Designing a minibinder against the MqsR toxin

A phenylalanine stands out on MqsR, the toxin of a toxin-antitoxin system from Halanaerobium, because its ring follows a run of charged residues in a loop. The site reviewed here spanned that loop, the neighboring strands and their edges.

Target sequence: MASANKLEINNFLSRMREVIGKINGFHFVDREKNLNSLYKHGLKIDIAKFYIETLEVKDYWKGPEPDDKEFNNYDWWFFAREINTALGNTLFYIKLRIETRGREQVICLSFHEADYPIDFPYK

Starting binder, 79 residues: MPPPTLAEQRKSLRALRRDVARLQRLKAADPKSQAYLRLRQAIDDAFAMYDYLTGGDGDDDVARGVRALKAEFKRRFLQ

Co-folded model of the target and the binder:
């Protein structure tokens, strides 16, 4: 069930593209799973940034909403898209937030292979 | 939003320990089930959230507990 309508998603994507394009406007969280997934698929962070910048409504899964697990203090936006990598066409799970306190940044907490299929409400 | 307090973090760590135990039961039942795969990913994301919110480099009891639980999780479920 979608947490946002298409207008809300397009507004988020438009705002995200504005912020991510600024100097220091992108924070790719360097967790092992993200970095290992980039390495496995022959991707670099700047290529991951390109795939985030080009997200569309059809890639939307859910949000804005809290992550459904512990330690969550923020609302997140959840996307997924197929990316053609060195290992072939692969579905990537992407979790984003726009941080507005201090310097605005797009925070990418997750950018890695999806372990299960995603139901896209607007595909 | 301020970082979570240690009391909030302890509560979350206890819940996450219960989730790891539940993940073992789901794995034993069917390691290809969506229930198993979704919980496994959600637990992995919780570890990332902890590191994002706190920096992950503390010496308190929660930091040590999270590192230990993450190591157990990796051993049992990610390889």
């Amino acid at each position: 069930m979608a947490s946002a309508n298409k207008l809300e998603i397009n507004n988020f994507l438009s705002r995200m593209r504005e912020v991510i394009g600024k100097i220091n406007g992108f924070h790719f969280v360097d967790r092992e799973k993200n970095l290992n997934s980039l390495y496995k698929h022959g991707l670099k962070i700047d290529i991951a940034k390109f795939y985030i910048e080009t997200l569309e409504v059809k890639d939307y899964w859910k949000g804005p909403e809290p992550d459904d697990k512990e330690f969550n203090n923020y609302d997140w936006w959840f996307f997924a898209r197929e990316i053609n990598t060195a290992l072939g066409n692969t579905l990537f799970y992407i979790k984003l937030r726009i941080e507005t306190r201090g310097r605005e940044q797009v925070i990418c907490l997750s950018f890695h292979e999806a372990d299960y299929p995603i139901d896209f409400p607007y595909k | 939003m301020p970082p979570p307090t240690l009391a909030e973090q302890r509560k979350s760590l206890r819940a996450l320990r219960r989730d790891v135990a539940r993940l073992q039961r789901l794995k034993a039942a069917d390691p290809k089930s969506q229930a198993y795969l979704r919980l496994r990913q959600a637990i992995d994301d919780a570890f990332a959230m902890y590191d994002y919110l706190t920096g992950g480099d503390g010496d308190d009891d929660v930091a040590r507990g999270v590192r230990a639980l993450k190591a157990e999780f990796k051993r049992r479920f990610l390889q």

The binder's first helix lay against the loop bearing that residue, Phe71, while its second ran across the target's strands from Tyr116 to Ile107. All structures and binding effects described here were computed, and none was measured.

Variant 1. S12A removed the hydroxyl from a first-helix serine that rested against the target's Glu70 and Phe71. Computed binding went down, and the starting design remained the running best. The variant could not be placed reliably on the target, and the serine's contacts did not explain the loss.

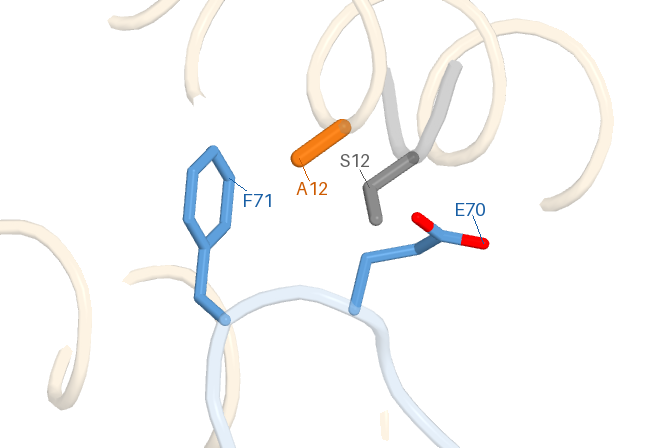
S12A is shown near target Glu70 and Phe71, with the old side chain gray, the new one orange and target residues blue. Each close-up shows one of several predicted models, with close polar atoms joined by dashes; the description keeps to bonds found in a majority of the models.

Variant 2. L53Q replaced a second-helix leucine that touched the target's Phe71 and Tyr74. Computed binding went up, making this the running best. Gln53 kept the Phe71 contact and hydrogen-bonded to target Asn72. Elsewhere, binder Ser12 bonded to the backbone of target Lys69, and binder Arg22 no longer sat near that like charge, although polar links to target Asp115 and Tyr116 were lost. The gain may have owed as much to this resettling as to the amide itself.

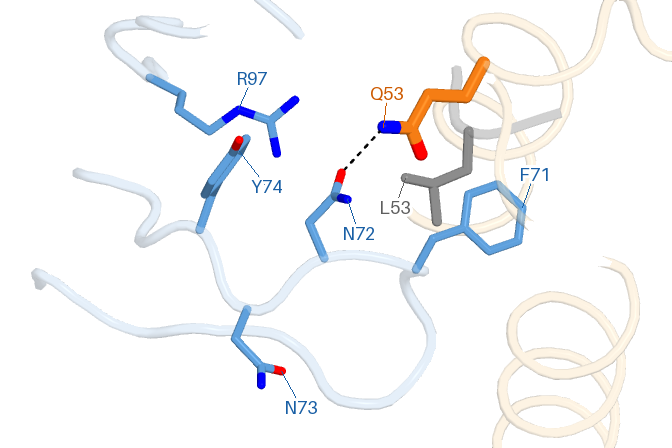
L53Q is shown with target Phe71, Asn72 and Tyr74.

Variant 3. M1Q/S12A/D44E/M49Y altered the N-terminus and the first two helices. In the running best, Met1 touched target Glu99 and Arg101, Ser12 met Lys69 and Phe71, Asp44 paired with Arg31, and Met49 lay against Glu70, Trp76 and Leu109. Together the changes raised computed binding, and all were carried forward. Tyr49 kept the methionine's packing and added hydrogen bonds to target Arg97, Glu99 and Arg101. Glu44 formed a salt bridge with target Lys33, Gln1 touched Arg101, and Ala12, unfavorable alone earlier, touched Lys69. A ring tipped with a hydroxyl plausibly suited a hydrophobic patch with a polar rim, but no single change could be credited.

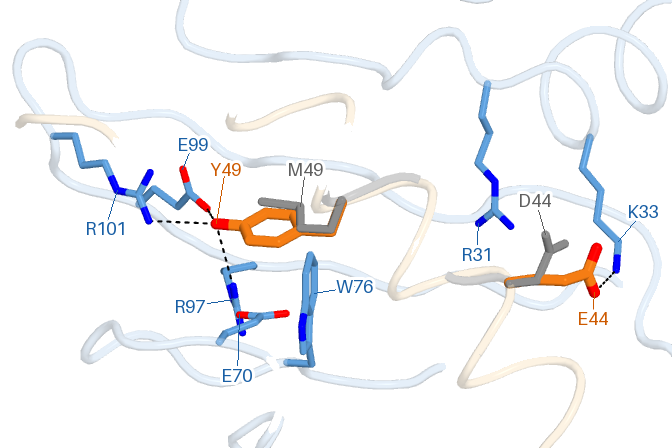
M49Y and D44E are shown with target Arg31, Lys33, Trp76, Arg97, Glu99 and Arg101.

Variant 4. R18E reversed the charge of a first-helix arginine that had no lasting contact with the target in the running best. Computed binding fell, so Arg18 stayed. Glu18 found no partner either, leaving the result unexplained by contacts, though longer-range repulsion from the target's acidic loop was possible.

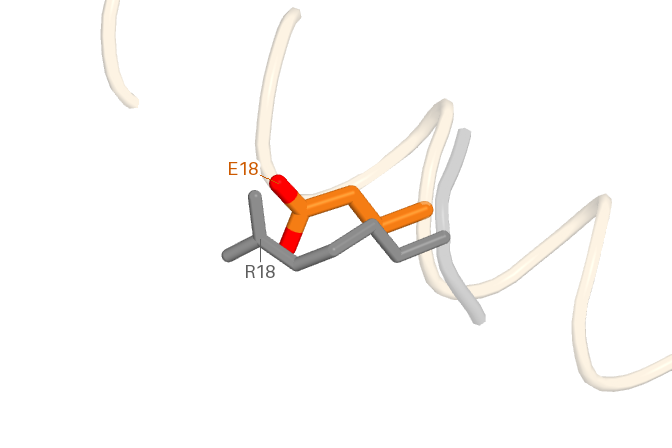
R18E is shown with no target residue near enough to draw.

Variant 5. Q41F put a ring in place of a second-helix glutamine that both packed against and hydrogen-bonded to target Tyr93 and Tyr116. Computed binding went down sharply, and the change was dropped. Phe41 touched both tyrosines and also target His112, but could not make the hydrogen bonds. Extra packing apparently did not compensate for leaving the tyrosine hydroxyls without their partner.

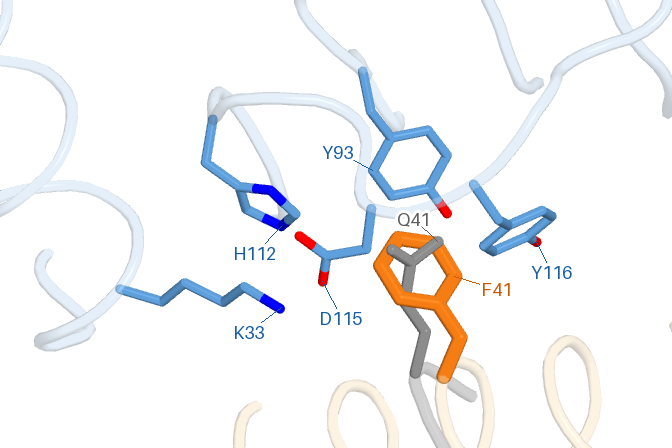
Q41F is shown among target Tyr93, His112 and Tyr116.

Variant 6. D45N neutralized a second-helix aspartate that formed salt bridges with target Arg31 and Lys95, hydrogen-bonded to Tyr93 and Ser110, and touched Leu109. The result was a large drop in computed binding, and Asp45 was kept. No dependable bound structure emerged. Because asparagine is nearly the same size and shape, the negative charge was probably what this basic pocket required.

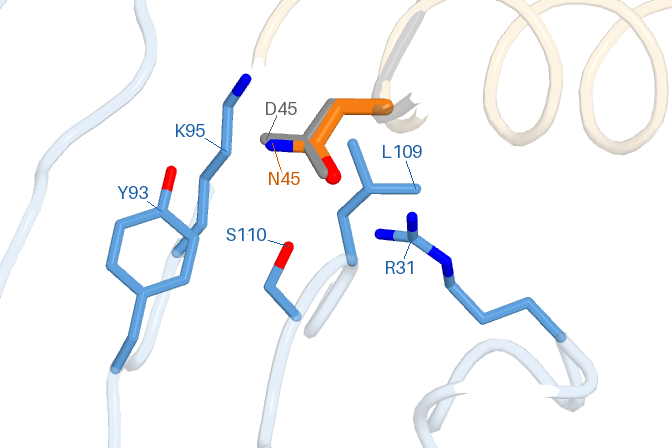
D45N is laid onto the earlier design's pose, beside target Arg31, Tyr93, Lys95 and Ser110.

Variant 7. Q1M/A12R/E44D/A63S restored two starting residues and introduced two new ones. Gln1 had touched target Arg101, Ala12 had touched Lys69, and Glu44 had paired with Lys33 near Asp115, while Ala63 in the third helix had no regular partner. Computed binding went down, and none of the changes was kept. Met1 lay against target Tyr74 and Glu99, Arg12 paired with Glu70, Asp44 paired with Arg31 and Lys33, and Ser63 stayed unengaged. However, binder Gln41 lost its hydrogen bonds to the target tyrosines, and binder Lys11 left Phe71. Those losses may have outweighed the new salt bridges, though the responsible change was not isolated.

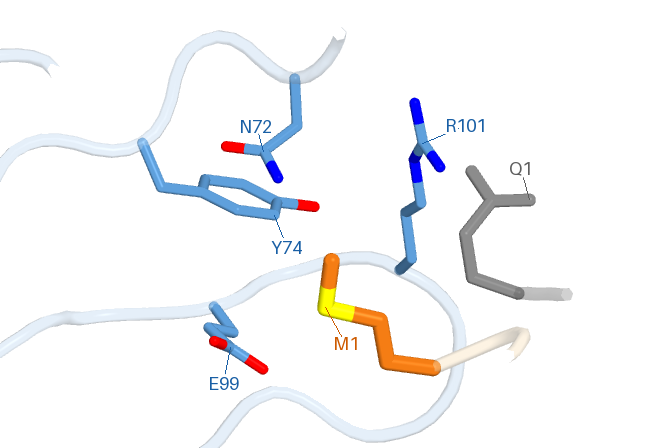
Q1M is shown near target Tyr74, Glu99 and Arg101, with the old binder laid onto the new pose.

Variant 8. K11R exchanged one basic residue for another where the first helix leaned on target Phe71. Computed binding was essentially unchanged, and the running best kept Lys11. Arginine made the same contact, suggesting that either long side chain could cover the ring.

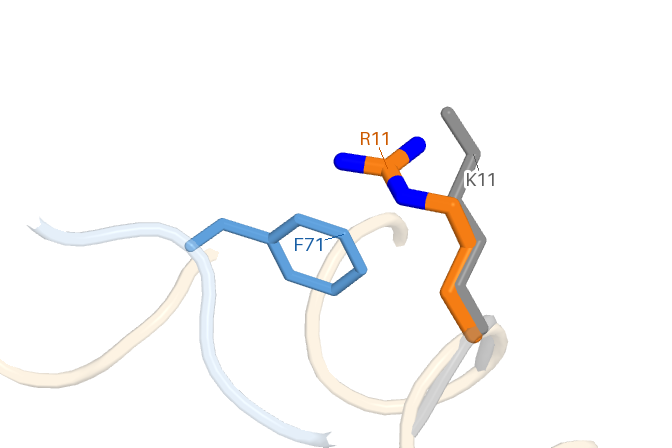
K11R is shown beside target Phe71.

Variant 9. Q1W enlarged the binder's N-terminal residue, which touched target Arg101. Computed binding held about level, so Gln1 remained. Trp1 reached target Tyr74 as well as Arg101, but added packing at a presumably mobile chain end seemed to be worth little.

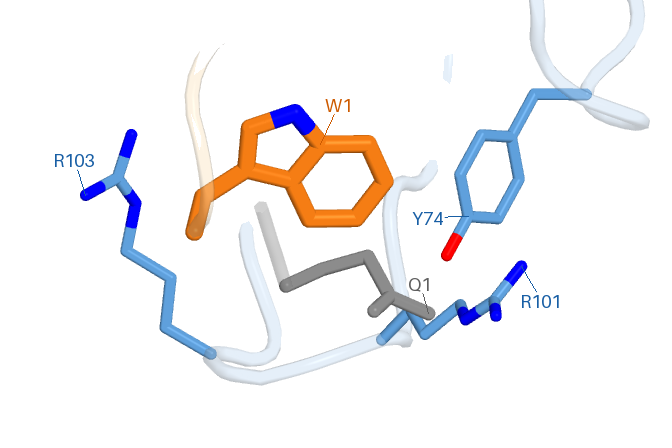
Q1W is shown with target Tyr74, Arg101 and Arg103.

Variant 10. D45Y substituted an aromatic side chain for the aspartate held by target Arg31, Lys95, Tyr93 and Ser110. Computed binding fell steeply, and the variant was set aside. Its position on the target was uncertain. Tyrosine lacks the charge for the salt bridges, and its bulk probably crowded the pocket too.

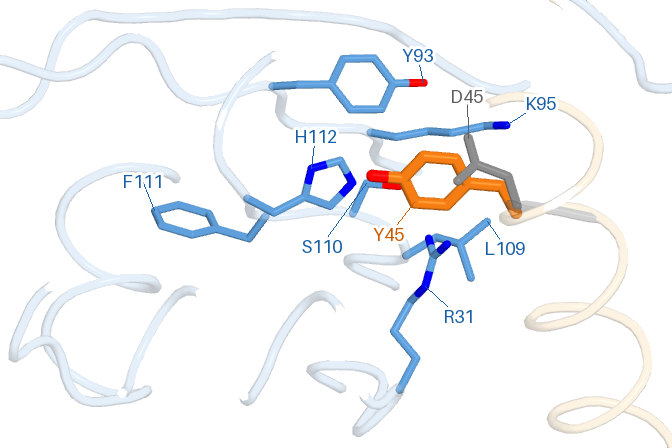
D45Y is laid onto the earlier design's pose, among target Arg31, Tyr93, Lys95, Ser110 and His112.

Variant 11. D45P placed proline at the same mid-helix position, where aspartate paired with target Arg31 and Lys95. Again computed binding went far down, leaving the running best as it was. The prediction gave no trustworthy complex. Proline may have distorted the helix, but the feature common to all three replacements was the missing carboxylate.

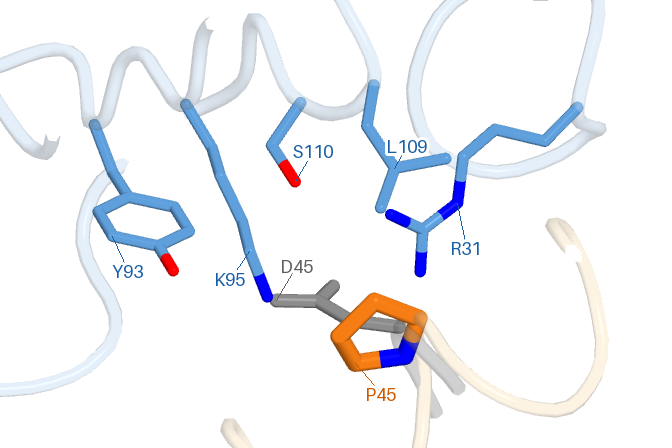
D45P is laid onto the earlier design's pose, facing target Arg31, Tyr93, Lys95 and Leu109.

Variant 12. Y49R replaced the tyrosine that lay on target Glu70, Trp76 and Leu109 and hydrogen-bonded to Arg97, Glu99 and Arg101. A large fall in computed binding followed, and Tyr49 stayed. Arg49 still touched Trp76 and Leu109 and paired with target Asp67, but it lost the tyrosine's hydrogen bonds and brought positive charge close to target Lys95. Binder Gln41 also lost its bond to Tyr93. Repulsion and the broken hydrogen bonds probably both contributed.

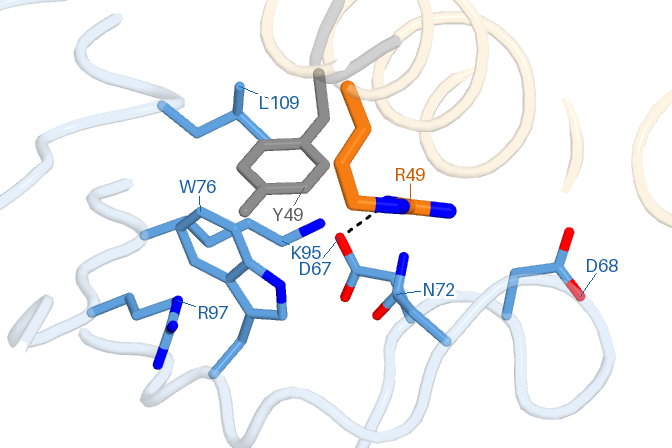
Y49R is shown with target Asp67, Trp76, Lys95, Arg97 and Leu109.

Variant 13. Q53V put a small hydrophobic residue in place of the glutamine, which by now only grazed target Asn72 and Arg101. Computed binding scarcely moved, and Gln53 was retained. Val53 settled against target Phe71, which suggested that modest packing served about as well as a loosely engaged amide.

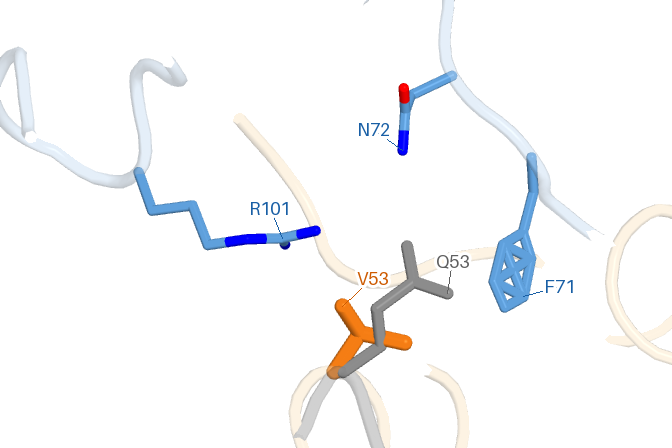
Q53V is shown near target Phe71, Asn72 and Arg101.

Variant 14. Q53E gave a negative charge to the same position, at the fringe of target Asn72 and Arg101. This sent computed binding down and was not adopted. Glu53 formed a salt bridge with Arg101, but binder Glu8 and Lys11 gave way to Ala12 and Tyr50 on target Phe71, and binder Gln41 lost its bond to Tyr93. The new pair may have pulled the binder into a poorer overall fit.

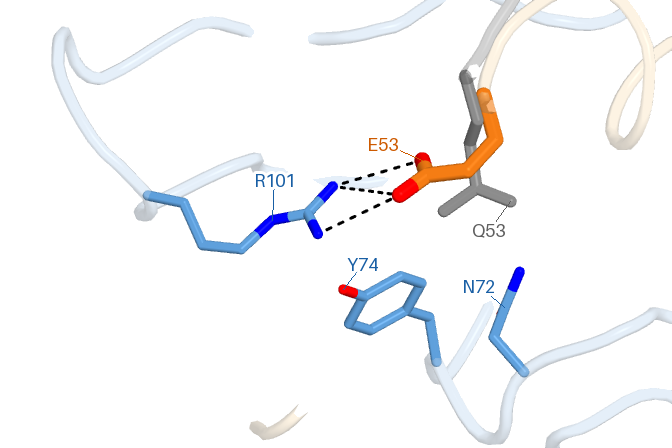
Q53E is shown with target Asn72, Tyr74 and Arg101.

Variant 15. E44K reversed the charge of the second-helix glutamate that paired with target Lys33 while sitting near Asp115. Computed binding dropped heavily, so Glu44 was kept. No reliable placement was found. Although lysine might have paired with Asp115, repulsion from target Lys33 and Arg31 probably dominated.

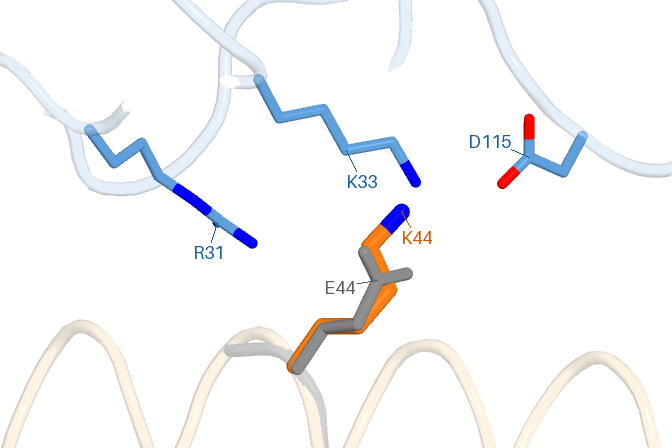
E44K is laid onto the earlier design's pose, near target Arg31, Lys33 and Asp115.

Variant 16. R38E reversed the charge of a second-helix arginine that rested on target Tyr116. Computed binding went up, and the variant became the running best. Glu38 kept that contact, reached target Trp61 and formed a salt bridge with Lys62. Binder Gln34 also came against Tyr116 and hydrogen-bonded to the backbone of target Pro117. An acid likely suited the nearby lysine and helped this end of the helix settle.

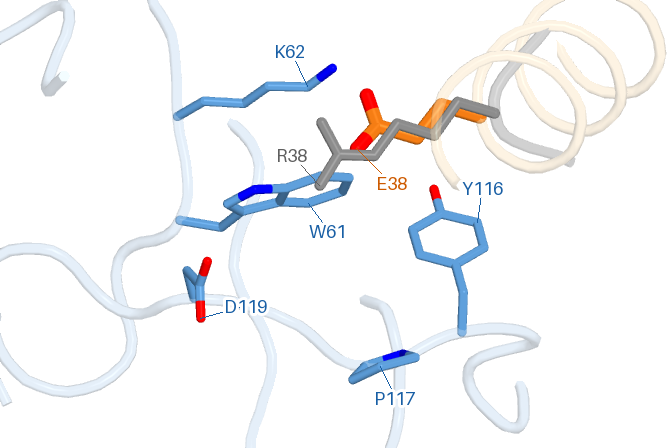
R38E is shown with target Trp61, Lys62, Tyr116 and Pro117.

Variant 16 was the best design overall. It carried M1Q/S12A/R38E/D44E/M49Y/L53Q, and its computed binding was far above that of the start, with a confidently predicted interface.

Final binder: QPPPTLAEQRKALRALRRDVARLQRLKAADPKSQAYLELRQAIEDAFAYYDYQTGGDGDDDVARGVRALKAEFKRRFLQ

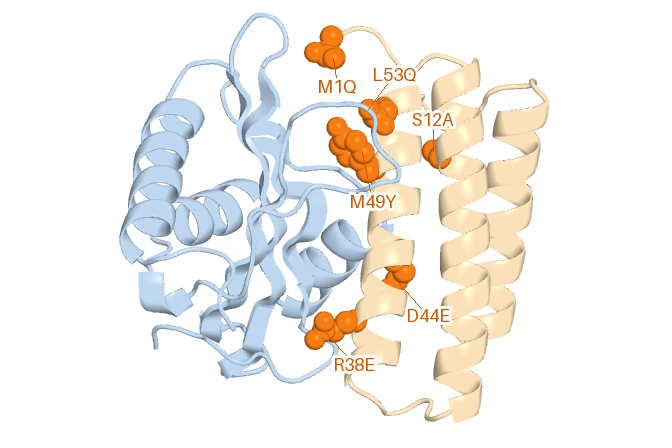
The final complex is shown with the target pale blue, the binder pale orange and side chains that differ from the start as orange spheres.

The predictions favored a second helix that presented acids to the target's basic residues: Asp45 to Arg31 and Lys95, Glu44 to Lys33, and Glu38 to Lys62. They also favored side chains that both packed and hydrogen-bonded, namely Gln41 against target Tyr93 and Tyr116, and Tyr49 over target Trp76 and Leu109, within reach of Arg97 and Glu99. The binder's periphery was more forgiving, accepting tryptophan at position 1, arginine at 11 and valine at 53.

By the same predictions, the main things to avoid were removing the carboxylate at binder position 45, placing positive charge at 44 or 49, and trading the amide at 41 for a nonpolar ring. Acids did not help everywhere, since glutamate at 18 or 53 lowered computed binding. New salt bridges were not enough in variants that also lost Gln41's hydrogen bond to target Tyr93.